Scientist: The target is a GatB/YqeY domain-containing protein from the Parcubacteria group, possibly a single domain of it: MALKDQLMEDMKAAMKAGNADVLGVIRMIISALRNKEIDLKAKKPDFTMTDEVVTEVLMSEAKKRKESALSFEAGGRADLAAKEKAELEVLQKYLPKQMGKEEIVPIVKDLIAKNAGKDFGLVMREVMKELKGKADGAIIGEVVKELMK

The starting binder is an 81-residue minibinder: MKDLEIIIKLSDNSILEIRVYKGKVDVILYRKRDDGDDDDDDVDMFFIEDGEIYSDTDDEEVKKIMKRAAKLAKIILKLLQ

What is the site like?

Colleague: It is helical, with the target's hydrophobic Met8, Met11, Met15 and Ile30 lying among its positively charged Lys12, Lys16, Arg27 and Arg34. The binder meets it mainly with β-strands, offering nonpolar side chains for packing and acidic ones for salt bridges. Every structure and effect I describe is computed by a predictive model rather than measured.

Scientist: Does E49L, in the binder's fourth strand, weaken the interaction?

Colleague: Yes, it greatly weakens the predicted interaction. Glu49 forms a salt bridge with the target's Lys16, which leucine cannot do. The variant has no reliable pose, so its contacts are unknown, but the lost charge pair is a plausible cause. The starting design remains the incumbent, our best so far.

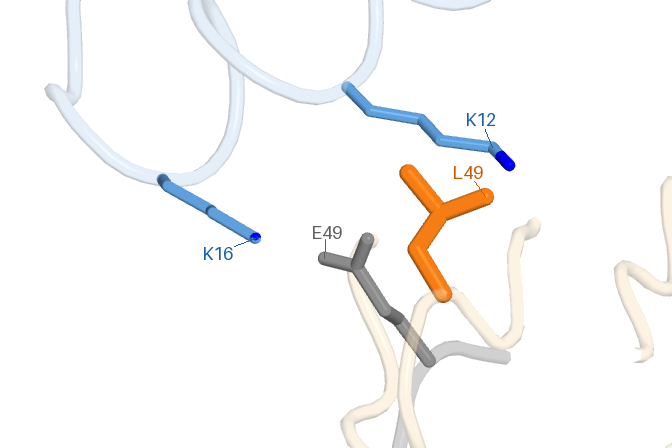
E49L laid onto the earlier pose near target Lys12 and Lys16, with the old side chain gray, the new one orange and target residues blue. Each close-up shows one of several predicted models, with close polar atoms joined by dashes; the text goes by what most predictions agree on, which may be fewer bonds.

Scientist: Is Y21F, in the second strand, an upgrade?

Colleague: No, more of a predicted sidegrade. Tyr21 only grazes the target's Asp5, and phenylalanine, lacking the hydroxyl, makes no consistent contact. There seems little to lose here in this pose, and the incumbent stays.

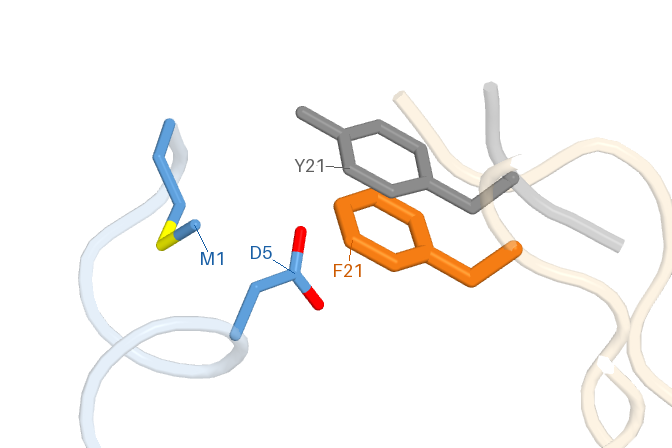
Y21F with target Met1 and Asp5.

Scientist: Would you label I15V, in the same strand, a gain, a loss or neutral?

Colleague: Neutral, as modelled. Ile15 packs against the target's Arg34, which the shorter valine hardly reaches. Meanwhile, the binder's Val43 picks up contact with target Ser31, possibly compensating. Ile15 is retained.

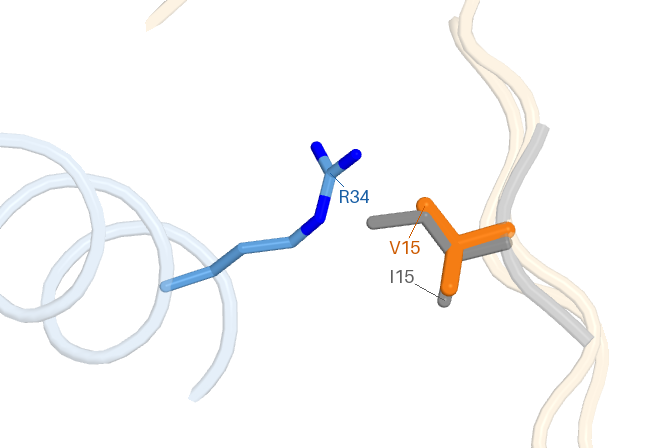
I15V with target Arg34.

Scientist: Does D42Q, in the fourth strand, weaken the interaction?

Colleague: No, the predicted interaction is essentially unaffected. Asp42 hydrogen-bonds to the target's Ser31, while glutamine finds no lasting partner. Elsewhere, binder Tyr21 bonds to target Glu9 and binder Val43 packs against Ser31. The original bond looks replaceable, but the incumbent stands.

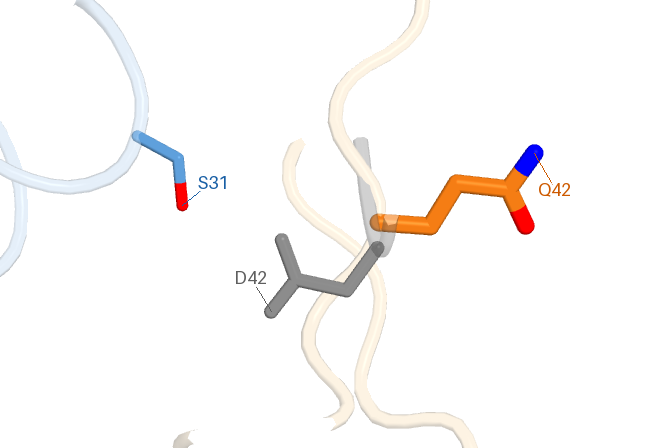
D42Q with target Ser31.

Scientist: Back in the second strand, is Y21L an upgrade?

Colleague: No, a sidegrade in the predictions. Like phenylalanine, leucine gives up the faint touch on target Asp5. Neither the hydroxyl nor the ring appears necessary at this stage, though Tyr21 stays.

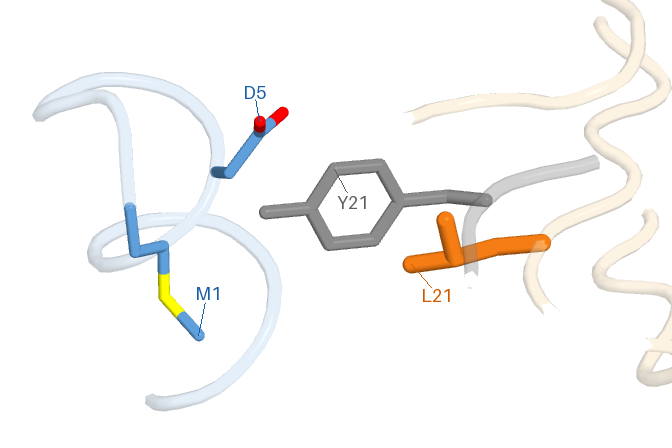
Y21L with target Met1 and Asp5.

Scientist: How would you label F46L, in the fourth strand?

Colleague: A predicted gain, and it becomes the incumbent. Neither phenylalanine nor leucine has a stable contact with the target, so the effect seems indirect. The pose shifts: binder Tyr21 now hydrogen-bonds to target Lys12, Val43 packs against target Ser31, and Met45 trades target Ile30 for Lys12.

Two like-charge pairings also disappear, binder Asp26 with target Glu9 and binder Arg33 with target Arg27. Relieving that repulsion may help, although the contacts don't show why leucine causes the shift.

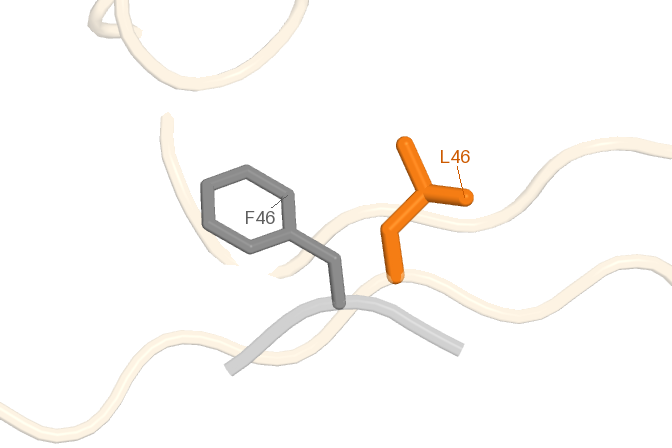
F46L, with no target residue close enough to draw.

Scientist: Does F47S, next door, weaken the interaction?

Colleague: Yes, the modelled interaction weakens. In the incumbent, Phe47 lies across the target's Lys12, Met15 and Lys16, whereas serine reaches only Lys12. Binder Asp26 gains packing on that lysine, but Tyr21 loses its bond to it, and binder Met45 leaves target Met8. Lysines have long hydrocarbon stems, and a broad ring probably covers them and the methionine better than a small polar group does. Phe47 stays.

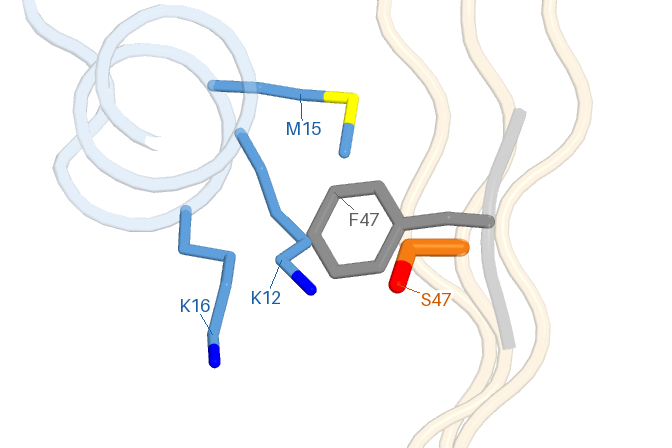
F47S with target Lys12, Met15 and Lys16.

Scientist: Is V43T, also in the fourth strand, an upgrade?

Colleague: No, a predicted downgrade, so valine remains. Both residues make a backbone hydrogen bond to the target's Arg27, but only valine packs against its Ser31. Threonine has nearly the same shape, with a hydroxyl in place of a methyl, which suggests that this spot prefers a nonpolar surface.

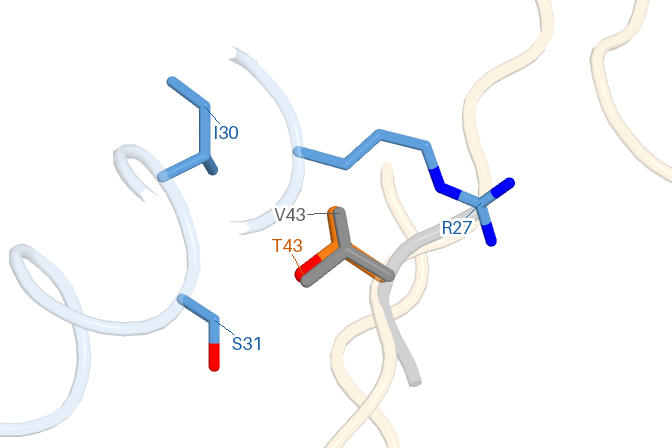
V43T with target Arg27, Ile30 and Ser31.

Scientist: Is D26E, in the third strand, a gain, a loss or neutral?

Colleague: Neutral, by prediction. Both acids form a salt bridge with the target's Lys12. The longer glutamate also comes near the target's negatively charged Glu9, while binder Glu17 regains a salt bridge that the starting design has with target Arg34. These effects may cancel, and Asp26 is kept.

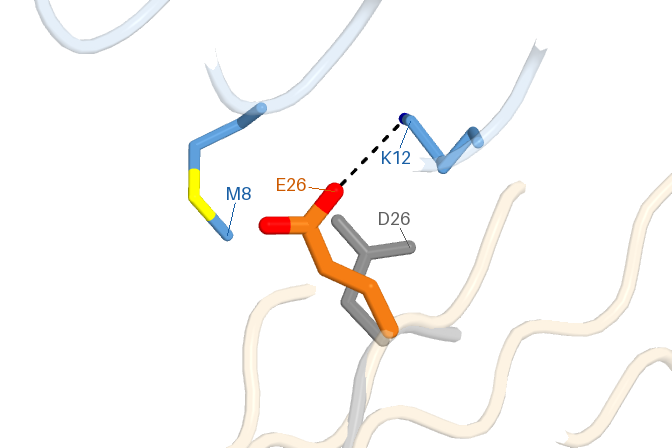
D26E with target Met8 and Lys12.

Scientist: Does D38Q, in a binder loop, weaken the interaction?

Colleague: No, the computed interaction hardly changes. Asp38 just brushes the target's Ser31, and glutamine has no persistent contact. This peripheral charge seems to contribute little, and the incumbent carries on.

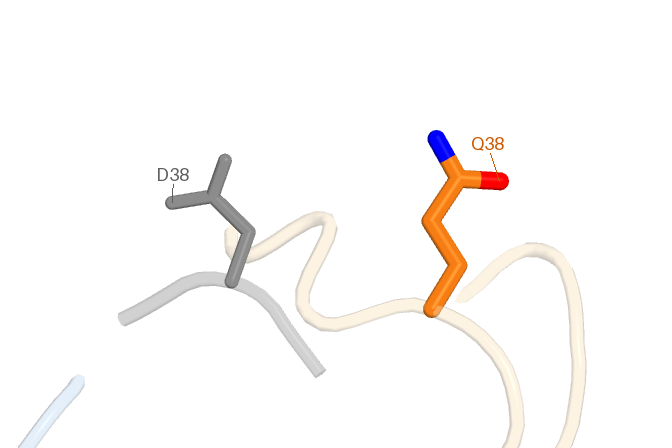
D38Q, with the old binder laid onto the new pose and no target residue close enough to draw.

Scientist: Is I28V, in the third strand, an upgrade?

Colleague: No, a modelled sidegrade. Ile28 rests against the target's Met8, and valine, one carbon smaller, scarcely reaches it. That contact apparently tolerates trimming, though the replacement is not carried forward.

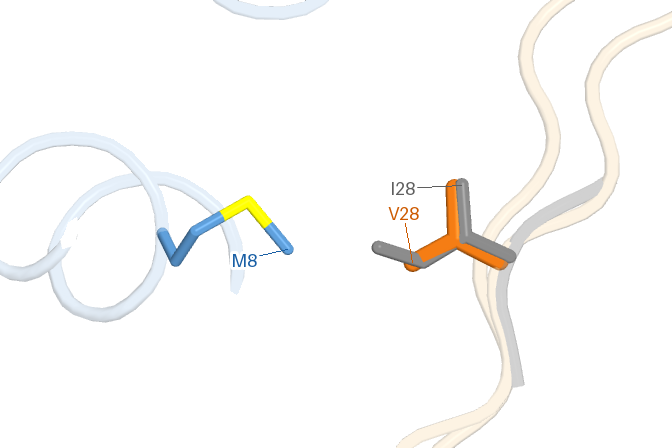
I28V with target Met8.

Scientist: What label does I15L get, in the second strand?

Colleague: Neutral for predicted binding, leaving the incumbent in place. Leucine packs against target Arg34 as isoleucine does. Together with the valine variant, this suggests that the exact shape of the aliphatic side chain matters little here.

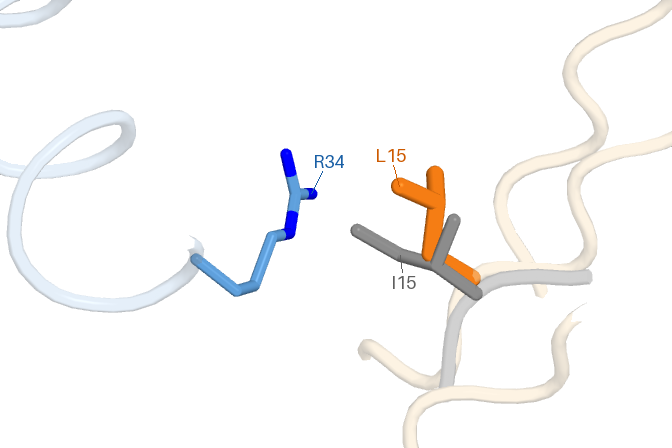
I15L with target Arg34.

Scientist: Does M45Y, in the fourth strand, weaken the interaction?

Colleague: Yes, it is predicted to. Methionine and tyrosine both pack against the target's Met8, Met11, Lys12 and Met15, so the contacts alone don't explain the result. Perhaps a flexible chain fits this methionine-rich patch better than a rigid ring with a polar tip. Met45 stays.

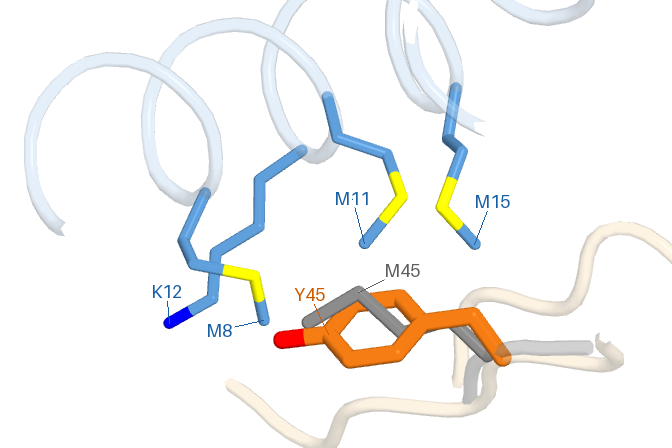
M45Y with target Met8, Met11, Lys12 and Met15.

Scientist: Is D39N, in the loop before that strand, an upgrade?

Colleague: No, the predictions make it a sidegrade. Aspartate skims the target's Lys64, and asparagine instead skims its Ser31 and Asn35. Binder Glu17 gains a salt bridge to target Arg34 and binder Asp56 packs against target Leu23, but new contacts need not mean improvement. The incumbent holds.

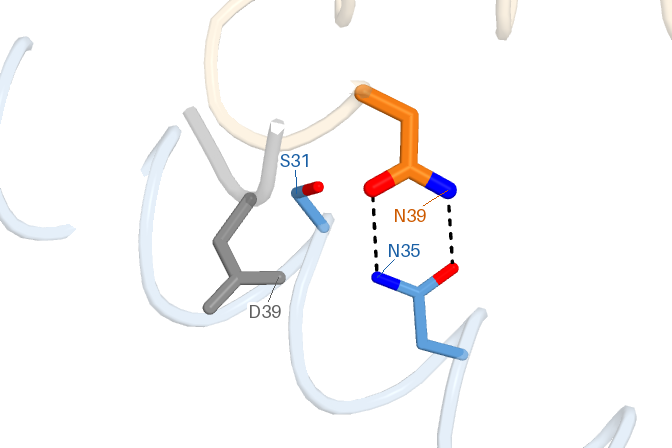
D39N with target Ser31 and Asn35, the old binder laid onto the new pose.

Scientist: How would you label D41F, in the fourth strand?

Colleague: A large predicted gain, making it the new incumbent. Asp41 forms a salt bridge with target Arg27 in the starting design, but after F46L it hardly touches that residue. Phenylalanine packs against the target's Arg34, Asn35 and Ile38, and its backbone hydrogen-bonds to target Ser31.

Nearby, binder Glu17 forms a salt bridge and Tyr30 a hydrogen bond with Arg34, while the backbone of binder Asp39 bonds to Asn35. The likely lesson is that an underused charge gives way to a ring that covers more of the helix and helps seat its neighbours.

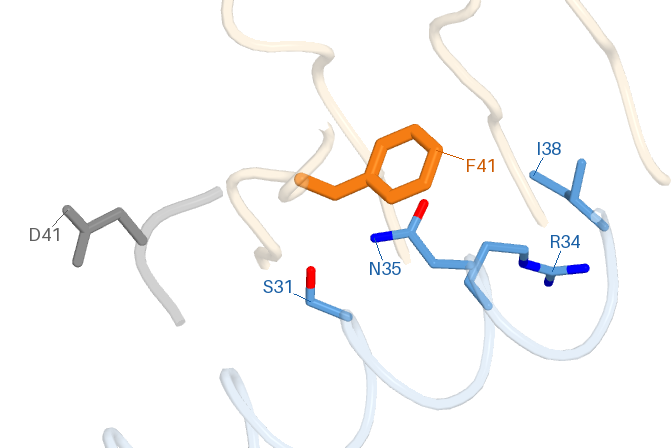
D41F with target Ser31, Arg34, Asn35 and Ile38, the old binder laid onto the new pose.

Scientist: Does D39G, in the loop, weaken the interaction?

Colleague: No, the predicted interaction is about the same. The bond to target Asn35 comes from the backbone, so glycine keeps it. As with asparagine, losing the charge seems harmless. The incumbent keeps Asp39.

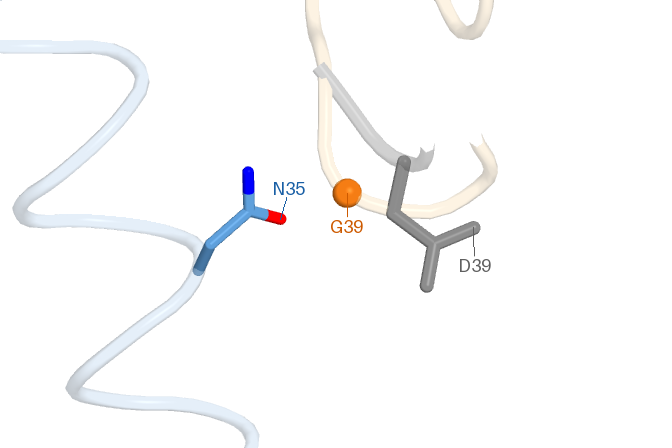
D39G with target Asn35.

Scientist: Is Y30H, in the third strand, an upgrade?

Colleague: No, a computed downgrade. Histidine preserves the hydrogen bond and packing with target Arg34 but loses tyrosine's contact with target Ile30. A new salt bridge between binder Arg19 and target Asp5 does not make up the difference. The larger ring's hydrophobic reach probably matters, and Tyr30 stays.

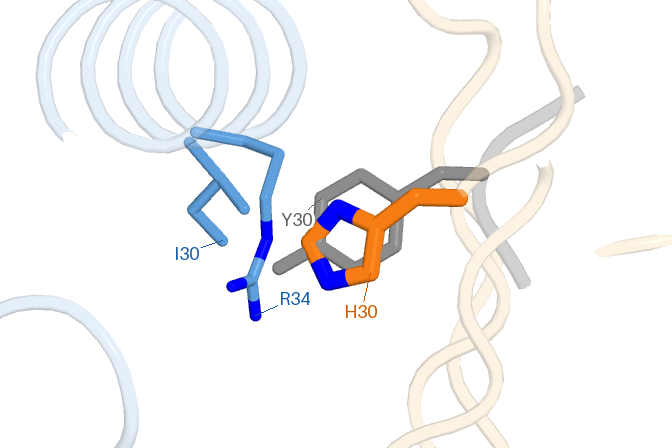
Y30H with target Ile30 and Arg34.

Scientist: What is the label for D39G, Y54W in the fifth strand and D56S in a loop, all together?

Colleague: A predicted gain, and all three enter the incumbent. Gly39 loses the backbone bond to target Asn35 and only brushes it. Trp54 packs against target Lys16 as tyrosine does, with a broader ring.

Ser56 keeps aspartate's packing on target Met15 and its backbone bond to target Arg27. It gives up packing on Arg27 and target Leu23, and swaps the salt bridge to Arg27 for a hydrogen bond. Binder Asp44 now supplies a salt bridge to that arginine.

Since D39G alone is neutral, the other replacements probably contribute, but no variant separates them or rules out a joint effect.

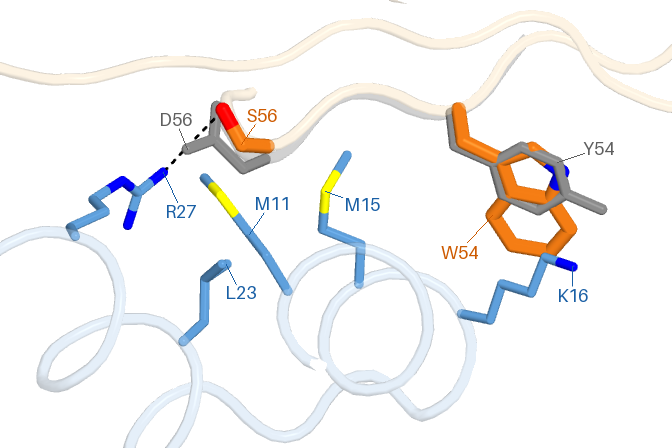
D56S and Y54W with target Met11, Met15, Lys16, Leu23 and Arg27.

Scientist: Which design is best overall?

Colleague: That last variant, carrying D39G, D41F, F46L, Y54W and D56S. Its modelled interface is confident, and its predicted binding is far better than that of the starting design. Its sequence is: MKDLEIIIKLSDNSILEIRVYKGKVDVILYRKRDDGDDGDFDVDMLFIEDGEIWSSTDDEEVKKIMKRAAKLAKIILKLLQ

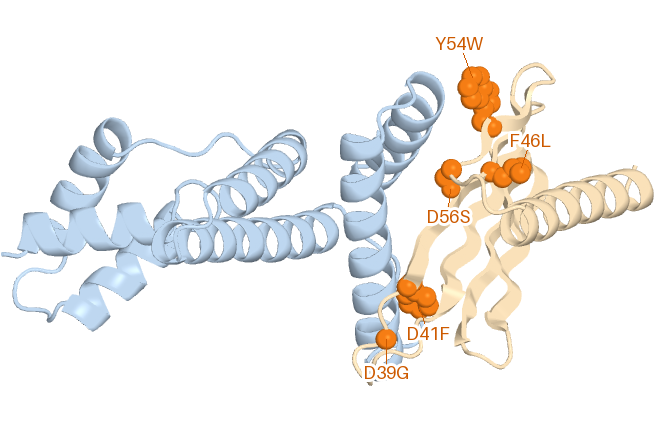
The final complex, with the target pale blue, the binder pale orange and side chains that differ from the start as orange spheres.

Scientist: So what does this target want from a binder?

Colleague: The predictions favor a largely nonpolar row along the binder's fourth strand. That means an aromatic ring at 41 against target Arg34, Asn35 and Ile38, valine at 43 by target Ser31, flexible methionine at 45 on the methionine patch, and phenylalanine at 47 across target Lys12, Met15 and Lys16. Binder Tyr30 adds packing on target Ile30 and a bond to Arg34, while Leu46 seems to help indirectly.

Around that row, the modelled design pairs acids with the target's positive charges: Glu49 with Lys16, Asp26 with Lys12, Glu17 with Arg34 and Asp44 with Arg27. Only Glu49 is tested by removing its charge. Trp54 and Ser56 are favored as part of a combination, and binder positions 15, 28, 38 and 39 tolerate the replacements tried.

The predictions argue against swapping the acid at 49 for a hydrophobic residue, shrinking the rings at 30 or 47 to more polar side chains, adding a hydroxyl at 43, or putting a bulky tyrosine at 45.